# Nanobody design against a Rhabdothermincola universal stress protein

Target, the universal stress protein: MNRVIVGVDGSDGSRAALRWAASEAERWGAPLVAVWAWEFSPLIVATNAPTEIEELSQAVAQRLRETLVEELGEDGADRVEAHVVEGTPVRALLDQAGADDLIVVGSRGYGGFKGALLGSVSQQVVHYAPCPVTVVRAAGR

Starting nanobody (VHH) binder, numbered sequentially: DVQLQESGGGLVQAGGSLRLSCAASGSTDGILIRGWWRQAPGKEREFVARIDYRGSTKLADSVKGRFTISIDSAENTLALQMNRLKPEDTAVYYCFAFRNRPYWGQGTQVTVSS

Structure prediction before any mutation:
């Protein structure tokens, strides 16, 4: 196992996935890579000059850092290779991963349908990944 | 998913004031930016004001000193206080939120009569 790659979006499901991925990475002595994807609107681009795009990207990066610290502590967060990627979560995760990696995702994100076992991101990642995928379910709450 | 609902639009005389509200339903955890955009008939939708999760605000030059954006944390609602309204402020005003993608309200009409 080369790297553990986890998708993070700040939701409870992704936070559970992050904690599981960190434990797994430590167990194998593998690097942990956290990927946060975000999508841009043409309307935002048209009225928010390139400077505003950089501010938005920085806000996303800061939110990822805050999430890492909240779940893993400062030292744990410092050991994570953090990526903020413009695009869909599926594309960001699949572009990051190679055959020798492990992808970790939560079963659902913020907008997942409550009755479904898997959200659209986890379903597509499981289907298309070039490597093993772990889907982490949050404990019933 | 975030669903946004604007309210508070209406007809007002030039020089008057109006307060728009935007209620969010669904989970609002992780919203990074909220704001207001507007669209006058036959024109492109334009930026009015935004506030980020840290409380930092930005307003369009055309409304600076007249409009104020705020969040009521108790009610989790976005507000736009509009003072000294001008006929050129007539537009449909849209609530906007961004988490990992944009979300838009359906809009509320503001009409400023001369």

All structures and binding effects here are computed, not observed.

## Mutant 1: Ser27→Phe and Arg54→Ser

The predicted verdict on Ser27→Phe with Arg54→Ser is an impaired binder. In the starting design, CDR1's Ser27 grazes the target's loop residue Tyr110, and CDR2's Arg54 hydrogen-bonds to Gln62 on a target helix. The mutant has no reliable pose. Added bulk at 27 or lost reach at 54 could be responsible, and the starting design remains the current lead.

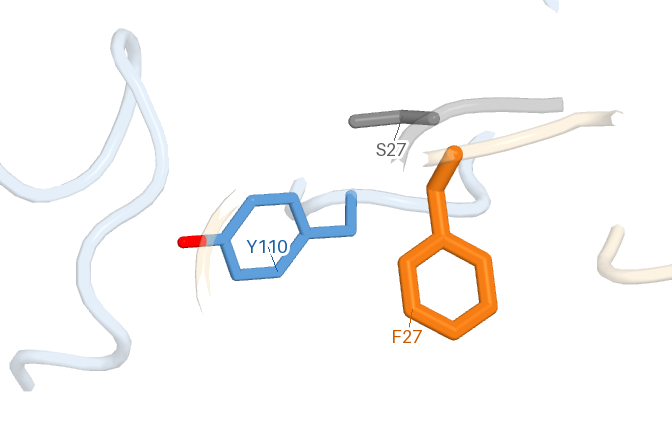
Ser27→Phe near target Tyr110, with the mutant laid onto the earlier pose (old side chain gray, new orange, target residues blue). Each close-up shows one of several predicted models, with close polar atoms joined by dashes; the discussion ignores those that don't recur across predictions.

## Mutant 2: Gly30→Phe

With Gly30→Phe, binding should stay about the same. CDR1's Gly30 only brushes target Tyr110, whereas the phenylalanine packs against target Trp36, Ala59, Val60 and Arg63. Binder Arg99 leaves Tyr110 and hydrogen-bonds to the backbone of target Asp9, while binder Arg50 and Arg101 pick up target Asn48 and Glu39, respectively. The added contacts bring no clear predicted benefit, and the change is not kept.

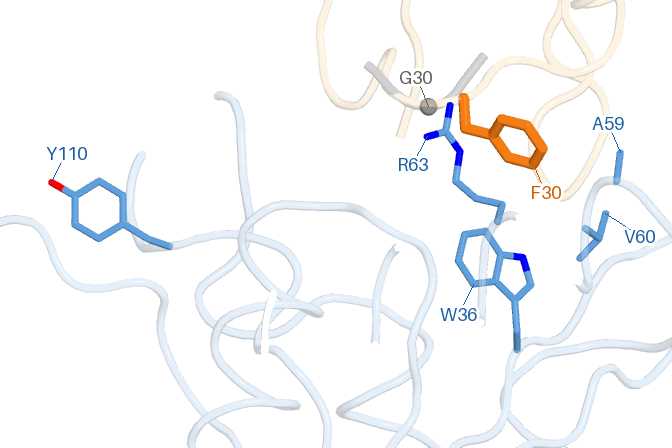
Gly30→Phe with target Trp36, Ala59, Val60, Arg63 and Tyr110.

## Mutant 3: Arg54→Lys

Arg54→Lys is computed to hurt binding. Arginine hydrogen-bonds to target Gln62, and with lysine the binder cannot be placed confidently. Both are positive, so arginine's longer reach and broad hydrogen-bonding head probably matter beyond charge alone. Arg54 stays.

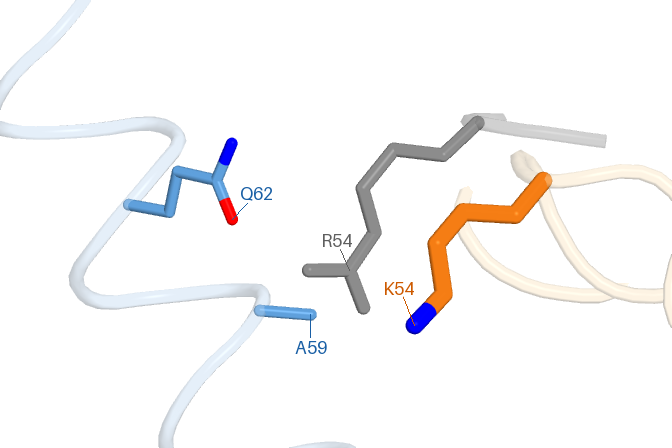
Arg54→Lys beside target Ala59 and Gln62.

## Mutant 4: Tyr53→Val and Arg99→Tyr

Together, Tyr53→Val and Arg99→Tyr make the binder less sticky in the prediction. CDR2's Tyr53 rests on the target's helical Ala59, and CDR3's Arg99 lies against target Tyr110. No dependable pose emerges for the mutant. Valine offers less packing surface, and tyrosine lacks a positive charge to set against an aromatic ring, but the effects cannot be separated. Both changes are dropped.

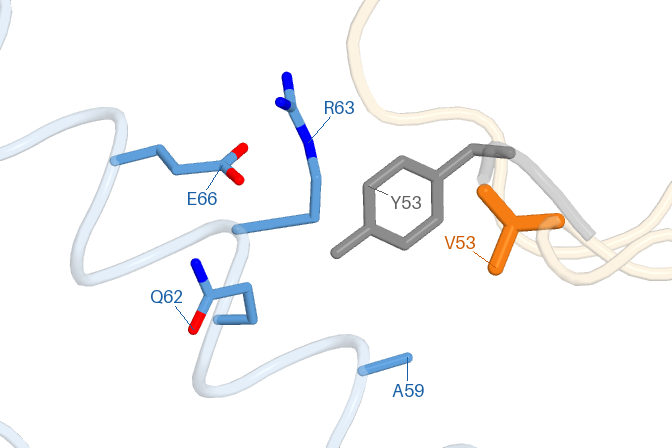
Tyr53→Val with target Ala59, Gln62, Arg63 and Glu66.

## Mutant 5: Thr28→Val and Pro102→Ile

For Thr28→Val with Pro102→Ile, the computed verdict is a greatly improved binder. CDR1 position 28 has no lasting target contact before or after. In CDR3, Pro102 packs on target Ser41, and isoleucine keeps that contact while reaching target Ile44, which binder Phe96 gives up. Binder Asp29, Ile33 and Phe98 gain packing on target Tyr110, Ala59 and Val60, respectively.

Isoleucine plausibly suits this nonpolar patch, and valine might influence the shape of CDR1, but neither is tested alone. This mutant becomes the current lead.

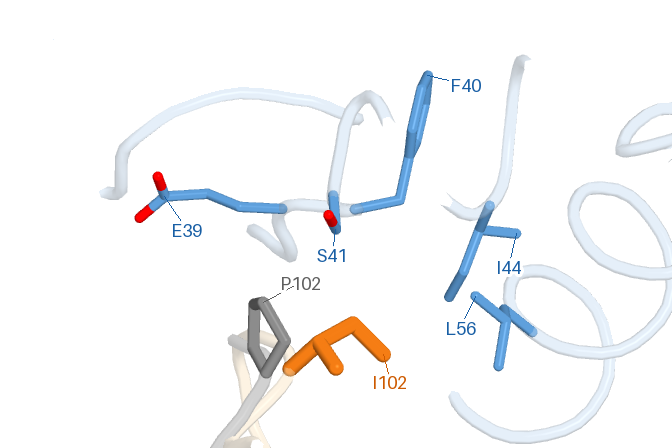
Pro102→Ile among target Glu39, Phe40, Ser41, Ile44 and Leu56.

## Mutant 6: Ser27→Gln

Once Ser27→Gln is applied, binding should weaken sharply. In the current lead, Ser27 packs against target Tyr110, while the mutant finds no convincing pose. A longer side chain may disturb how CDR1 sits beside this target loop. Ser27 is retained.

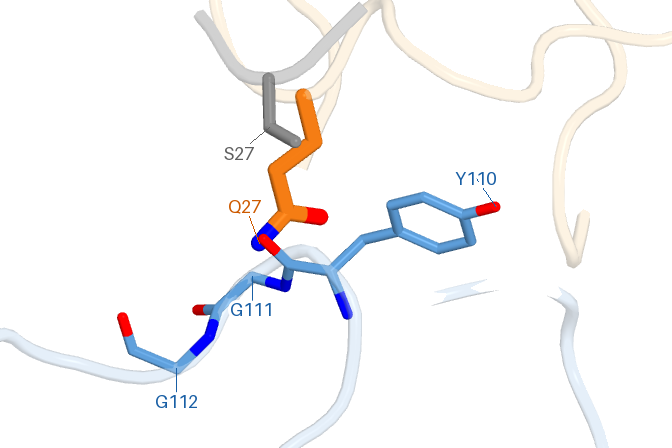
Ser27→Gln near target Tyr110, Gly111 and Gly112, with the mutant laid onto the earlier pose.

## Mutant 7: Gly30→Phe

On the current lead, Gly30→Phe is predicted to hurt binding. Glycine's faint touch on target Tyr110 gives way to packing on target Ala59, Val60 and Arg63, and the pose shifts. Binder Leu32 trades target Arg63 for Trp38, Ile33 trades target Ala59 for Ile44, and Asp29 loses target Tyr110. Framework Phe47 gains target Thr47.

The ring appears to compete for a helix surface that CDR1 already covers. The change is discarded.

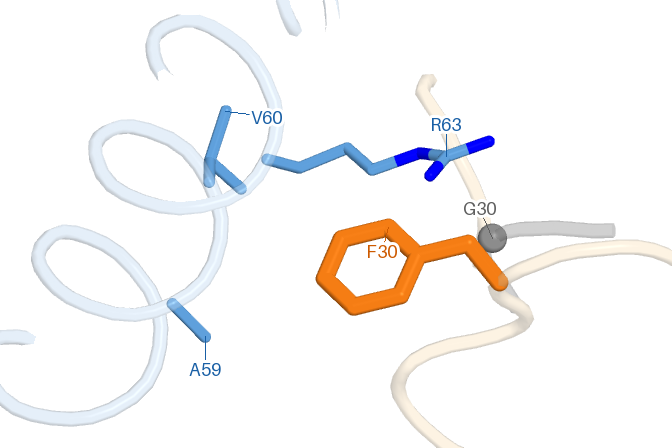
Gly30→Phe with target Ala59, Val60 and Arg63, the old binder laid onto the new pose.

## Mutant 8: Ser27→His and Arg54→Lys

Ser27→His and Arg54→Lys render the modelled binder much less sticky. Ser27 packs on target Tyr110, and Arg54 both packs on and hydrogen-bonds to target Gln62. The mutant's pose is uncertain. Lysine at 54 and a larger residue at 27 have each been unfavorable alone, so both may contribute. Neither is carried forward.

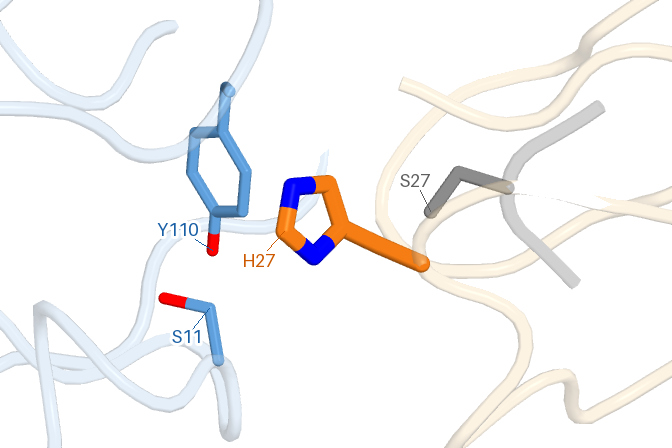
Ser27→His near target Ser11 and Tyr110.

## Mutant 9: Tyr53→Phe and Ile102→Glu

The prediction for Tyr53→Phe with Ile102→Glu is a severely impaired binder. Tyr53 now packs on target Arg63 and Glu66 and hydrogen-bonds to Glu66, while Ile102 covers target Ser41 and Ile44. The mutant has no trustworthy pose. Phenylalanine lacks tyrosine's hydroxyl, and glutamate would put a charge against nonpolar Ile44. Either could explain the result, and the current lead stands.

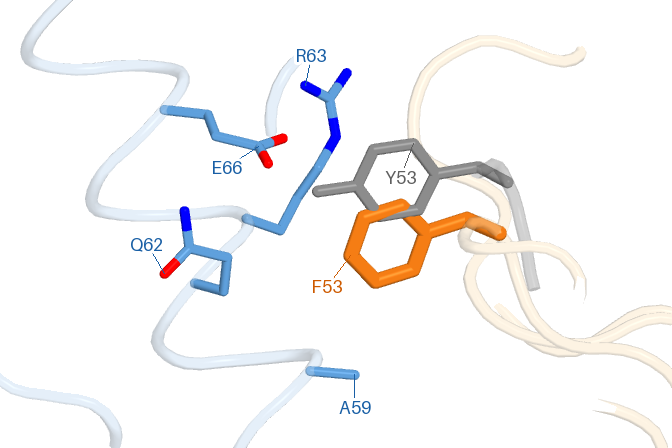
Tyr53→Phe with target Ala59, Gln62, Arg63 and Glu66.

## Mutant 10: Asn100→Gly

With Asn100→Gly, the hold on the target should strengthen. This CDR3 position forms a backbone-to-backbone hydrogen bond with the target's loop residue Glu39 both before and after, so the contacts do not explain the gain. Glycine may let the loop adopt the required backbone shape with less strain. This mutant becomes the current lead.

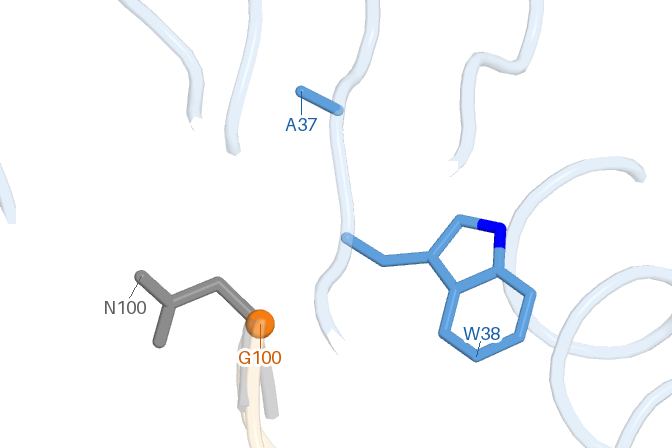
Asn100→Gly beside target Ala37 and Trp38.

## Mutant 11: Gly30→Phe

Evaluated with Gly100 in place, Gly30→Phe greatly hurts predicted binding. Glycine only skims target Tyr110, while phenylalanine packs on target Gly10, Trp36 and Arg63 in a different pose. The ring finds contacts in every background but never improves the design, and here it seems incompatible with the current lead's placement. Gly30 stays.

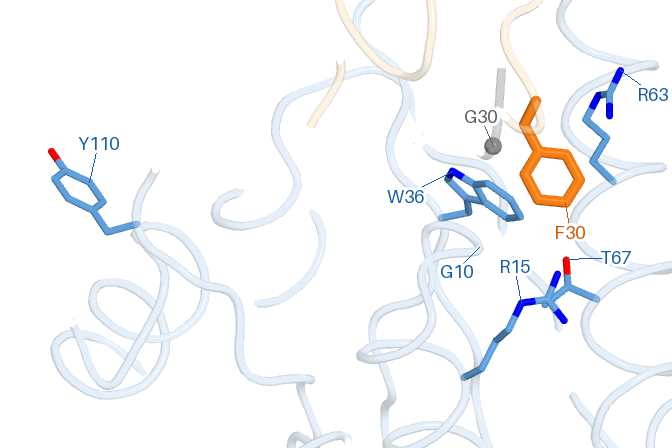
Gly30→Phe with target Gly10, Arg15, Trp36, Arg63, Thr67 and Tyr110.

## Mutant 12: Ser27→Gln

In this background, Ser27→Gln is expected to leave the binder far less sticky. Ser27 no longer touches the target consistently, whereas glutamine packs on target Tyr110. Binder Arg99 gains a salt bridge with target Asp9, but binder Asp29 comes close to target Asp12. Repulsion between the aspartates may outweigh the gains, though a disturbed CDR1 would also fit the earlier glutamine result. The change is dropped.

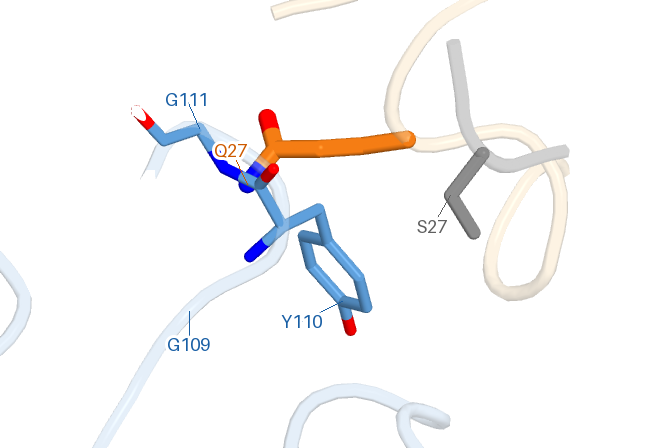
Ser27→Gln near target Gly109, Tyr110 and Gly111, the old binder laid onto the new pose.

## Mutant 13: Ile33→Gln

Ile33→Gln yields a computed verdict of a strongly impaired binder. CDR1's Ile33 packs on target Ala59, and the glutamine mutant settles into no clear pose. A polar amide probably fits poorly against this nonpolar part of the helix, where it would shed water without finding good hydrogen-bond partners. The current lead is unchanged.

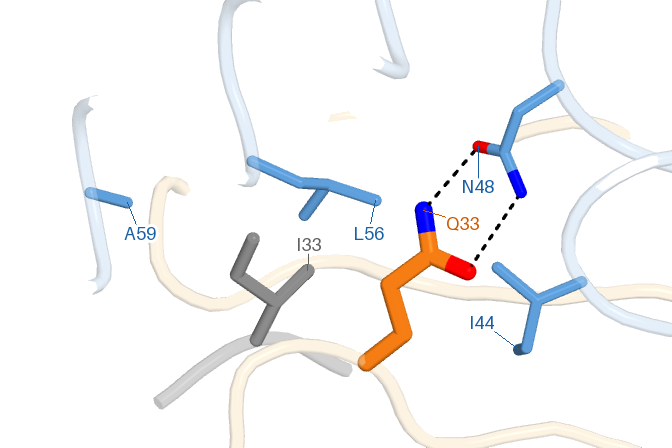
Ile33→Gln with target Ile44, Asn48, Leu56 and Ala59.

## Mutant 14: Tyr53→Glu

When Tyr53→Glu is applied, binding should weaken greatly. Tyrosine lies against target Arg63 and Glu66 and hydrogen-bonds to the latter, while the mutant cannot be positioned reliably. Glutamate could in principle pair with Arg63, but it removes the ring and would bring a like charge toward Glu66. It is not kept.

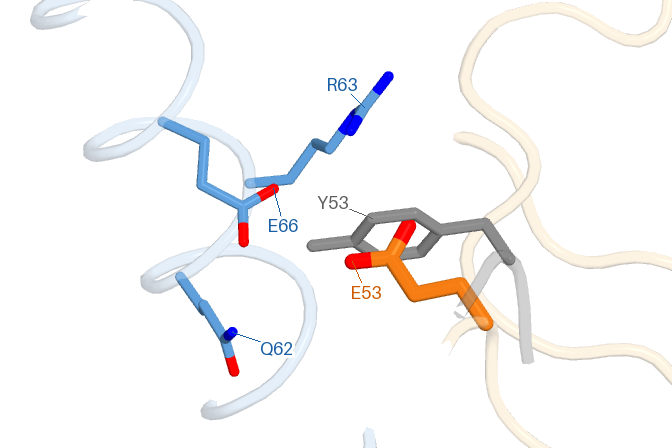
Tyr53→Glu facing target Gln62, Arg63 and Glu66.

## Mutant 15: Tyr53→Leu

Tyr53→Leu is computed to hurt binding badly. The current lead's contacts with target Arg63 and Glu66 give way to an unresolved pose. Leucine is uncharged, so repulsion cannot be the common explanation at this position. More likely the site needs tyrosine's flat ring, its hydroxyl, or both. Tyr53 stays.

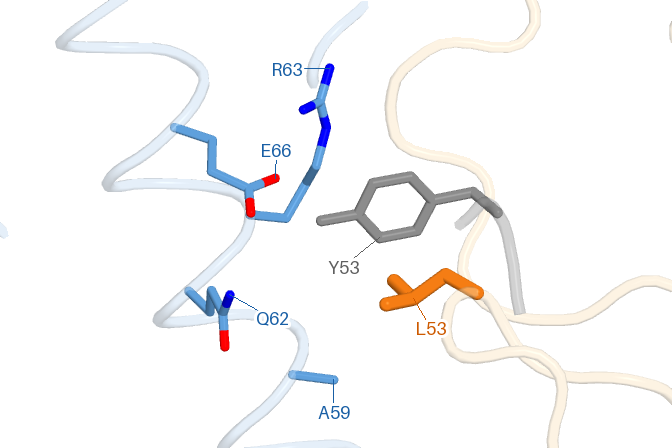
Tyr53→Leu with target Ala59, Gln62, Arg63 and Glu66.

## Mutant 16: Leu32→Ile

Leu32→Ile makes the binder much less sticky in the model. CDR1's Leu32 nestles against target Ala59, Val60 and Arg63, and the mutant lacks a credible pose. Isoleucine has the same size and similar hydrophobicity but branches nearer the backbone, which suggests that exact shape matters here. Leu32 is retained.

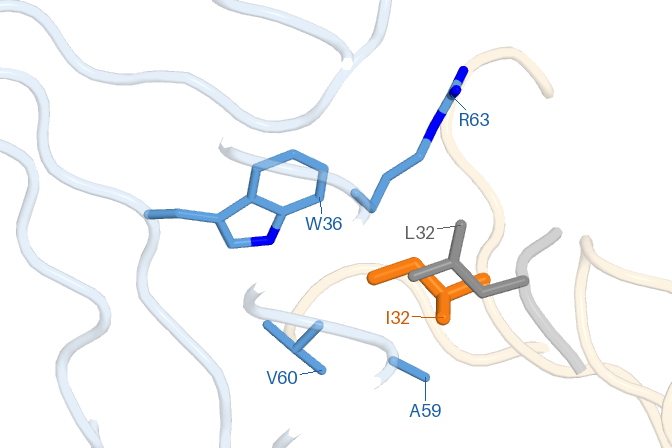
Leu32→Ile with target Trp36, Ala59, Val60 and Arg63.

## Mutant 17: Ile33→Val

The predicted verdict on Ile33→Val is an improved binder. Isoleucine packs on target Ala59, whereas valine packs on target Leu56, about a helical turn away. Framework Trp37 and Phe47 gain packing on target Ala49 and Glu52, respectively, and CDR2's Lys58 on target Glu55. Valine stays nonpolar, unlike glutamine, and its smaller size may let neighboring binder residues settle closer. The change is kept.

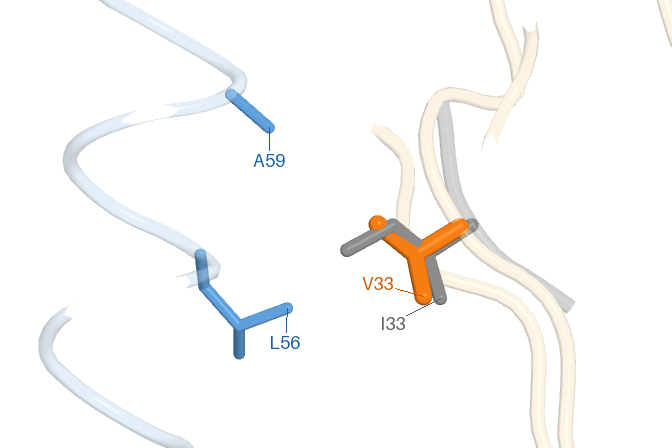
Ile33→Val beside target Leu56 and Ala59.

## Final design

Mutant 17 is the best overall, carrying Thr28→Val, Ile33→Val, Asn100→Gly and Pro102→Ile. Its modelled interface is confident, and its predicted binding is far better than the starting design's.

Final sequence: DVQLQESGGGLVQAGGSLRLSCAASGSVDGILVRGWWRQAPGKEREFVARIDYRGSTKLADSVKGRFTISIDSAENTLALQMNRLKPEDTAVYYCFAFRGRIYWGQGTQVTVSS

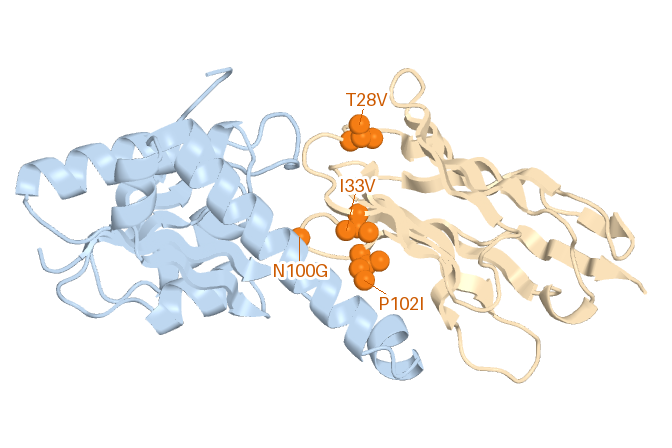
The whole final complex, with the target pale blue, the binder pale orange and side chains that differ from the start as orange spheres.

## What this target wants from a binder

The predictions favor well-fitted nonpolar side chains against the target's helical Leu56, Ala59 and Val60. Binder Leu32 covers Ala59, Val60 and Arg63, while Val33 and Ile102 meet Leu56 in the final pose. Binder Phe98 spans Leu56, Val60 and the strand residue Trp38, and framework Trp104 covers target Ile44.

Along the helix's polar positions, the predictions favor binder Tyr53 against Arg63 and Glu66, with a hydrogen bond to Glu66, and binder Arg54 against Gln62. The target's acidic residues meet positive partners: Glu55 forms salt bridges with binder Arg50 and Lys58, and Glu52 with Lys58. Framework Trp37 and Phe47 also pack on Glu52. These salt-bridging and framework residues are never varied, so their importance is inferred from contacts alone.

At the target's loops, binder Asp29 and Arg99 pack on Tyr110, and position 100 bonds to Glu39 through the backbone, with glycine preferred over asparagine.

On the binder, the predictions argue against enlarging Ser27 or Gly30, swapping Leu32 for isoleucine, making position 33 polar, or replacing Tyr53 or Arg54. Glutamate at 102 is suspect, though it is not tested alone. New contacts are not enough: the favored designs preserve the fit along the helix and refine the residues around it.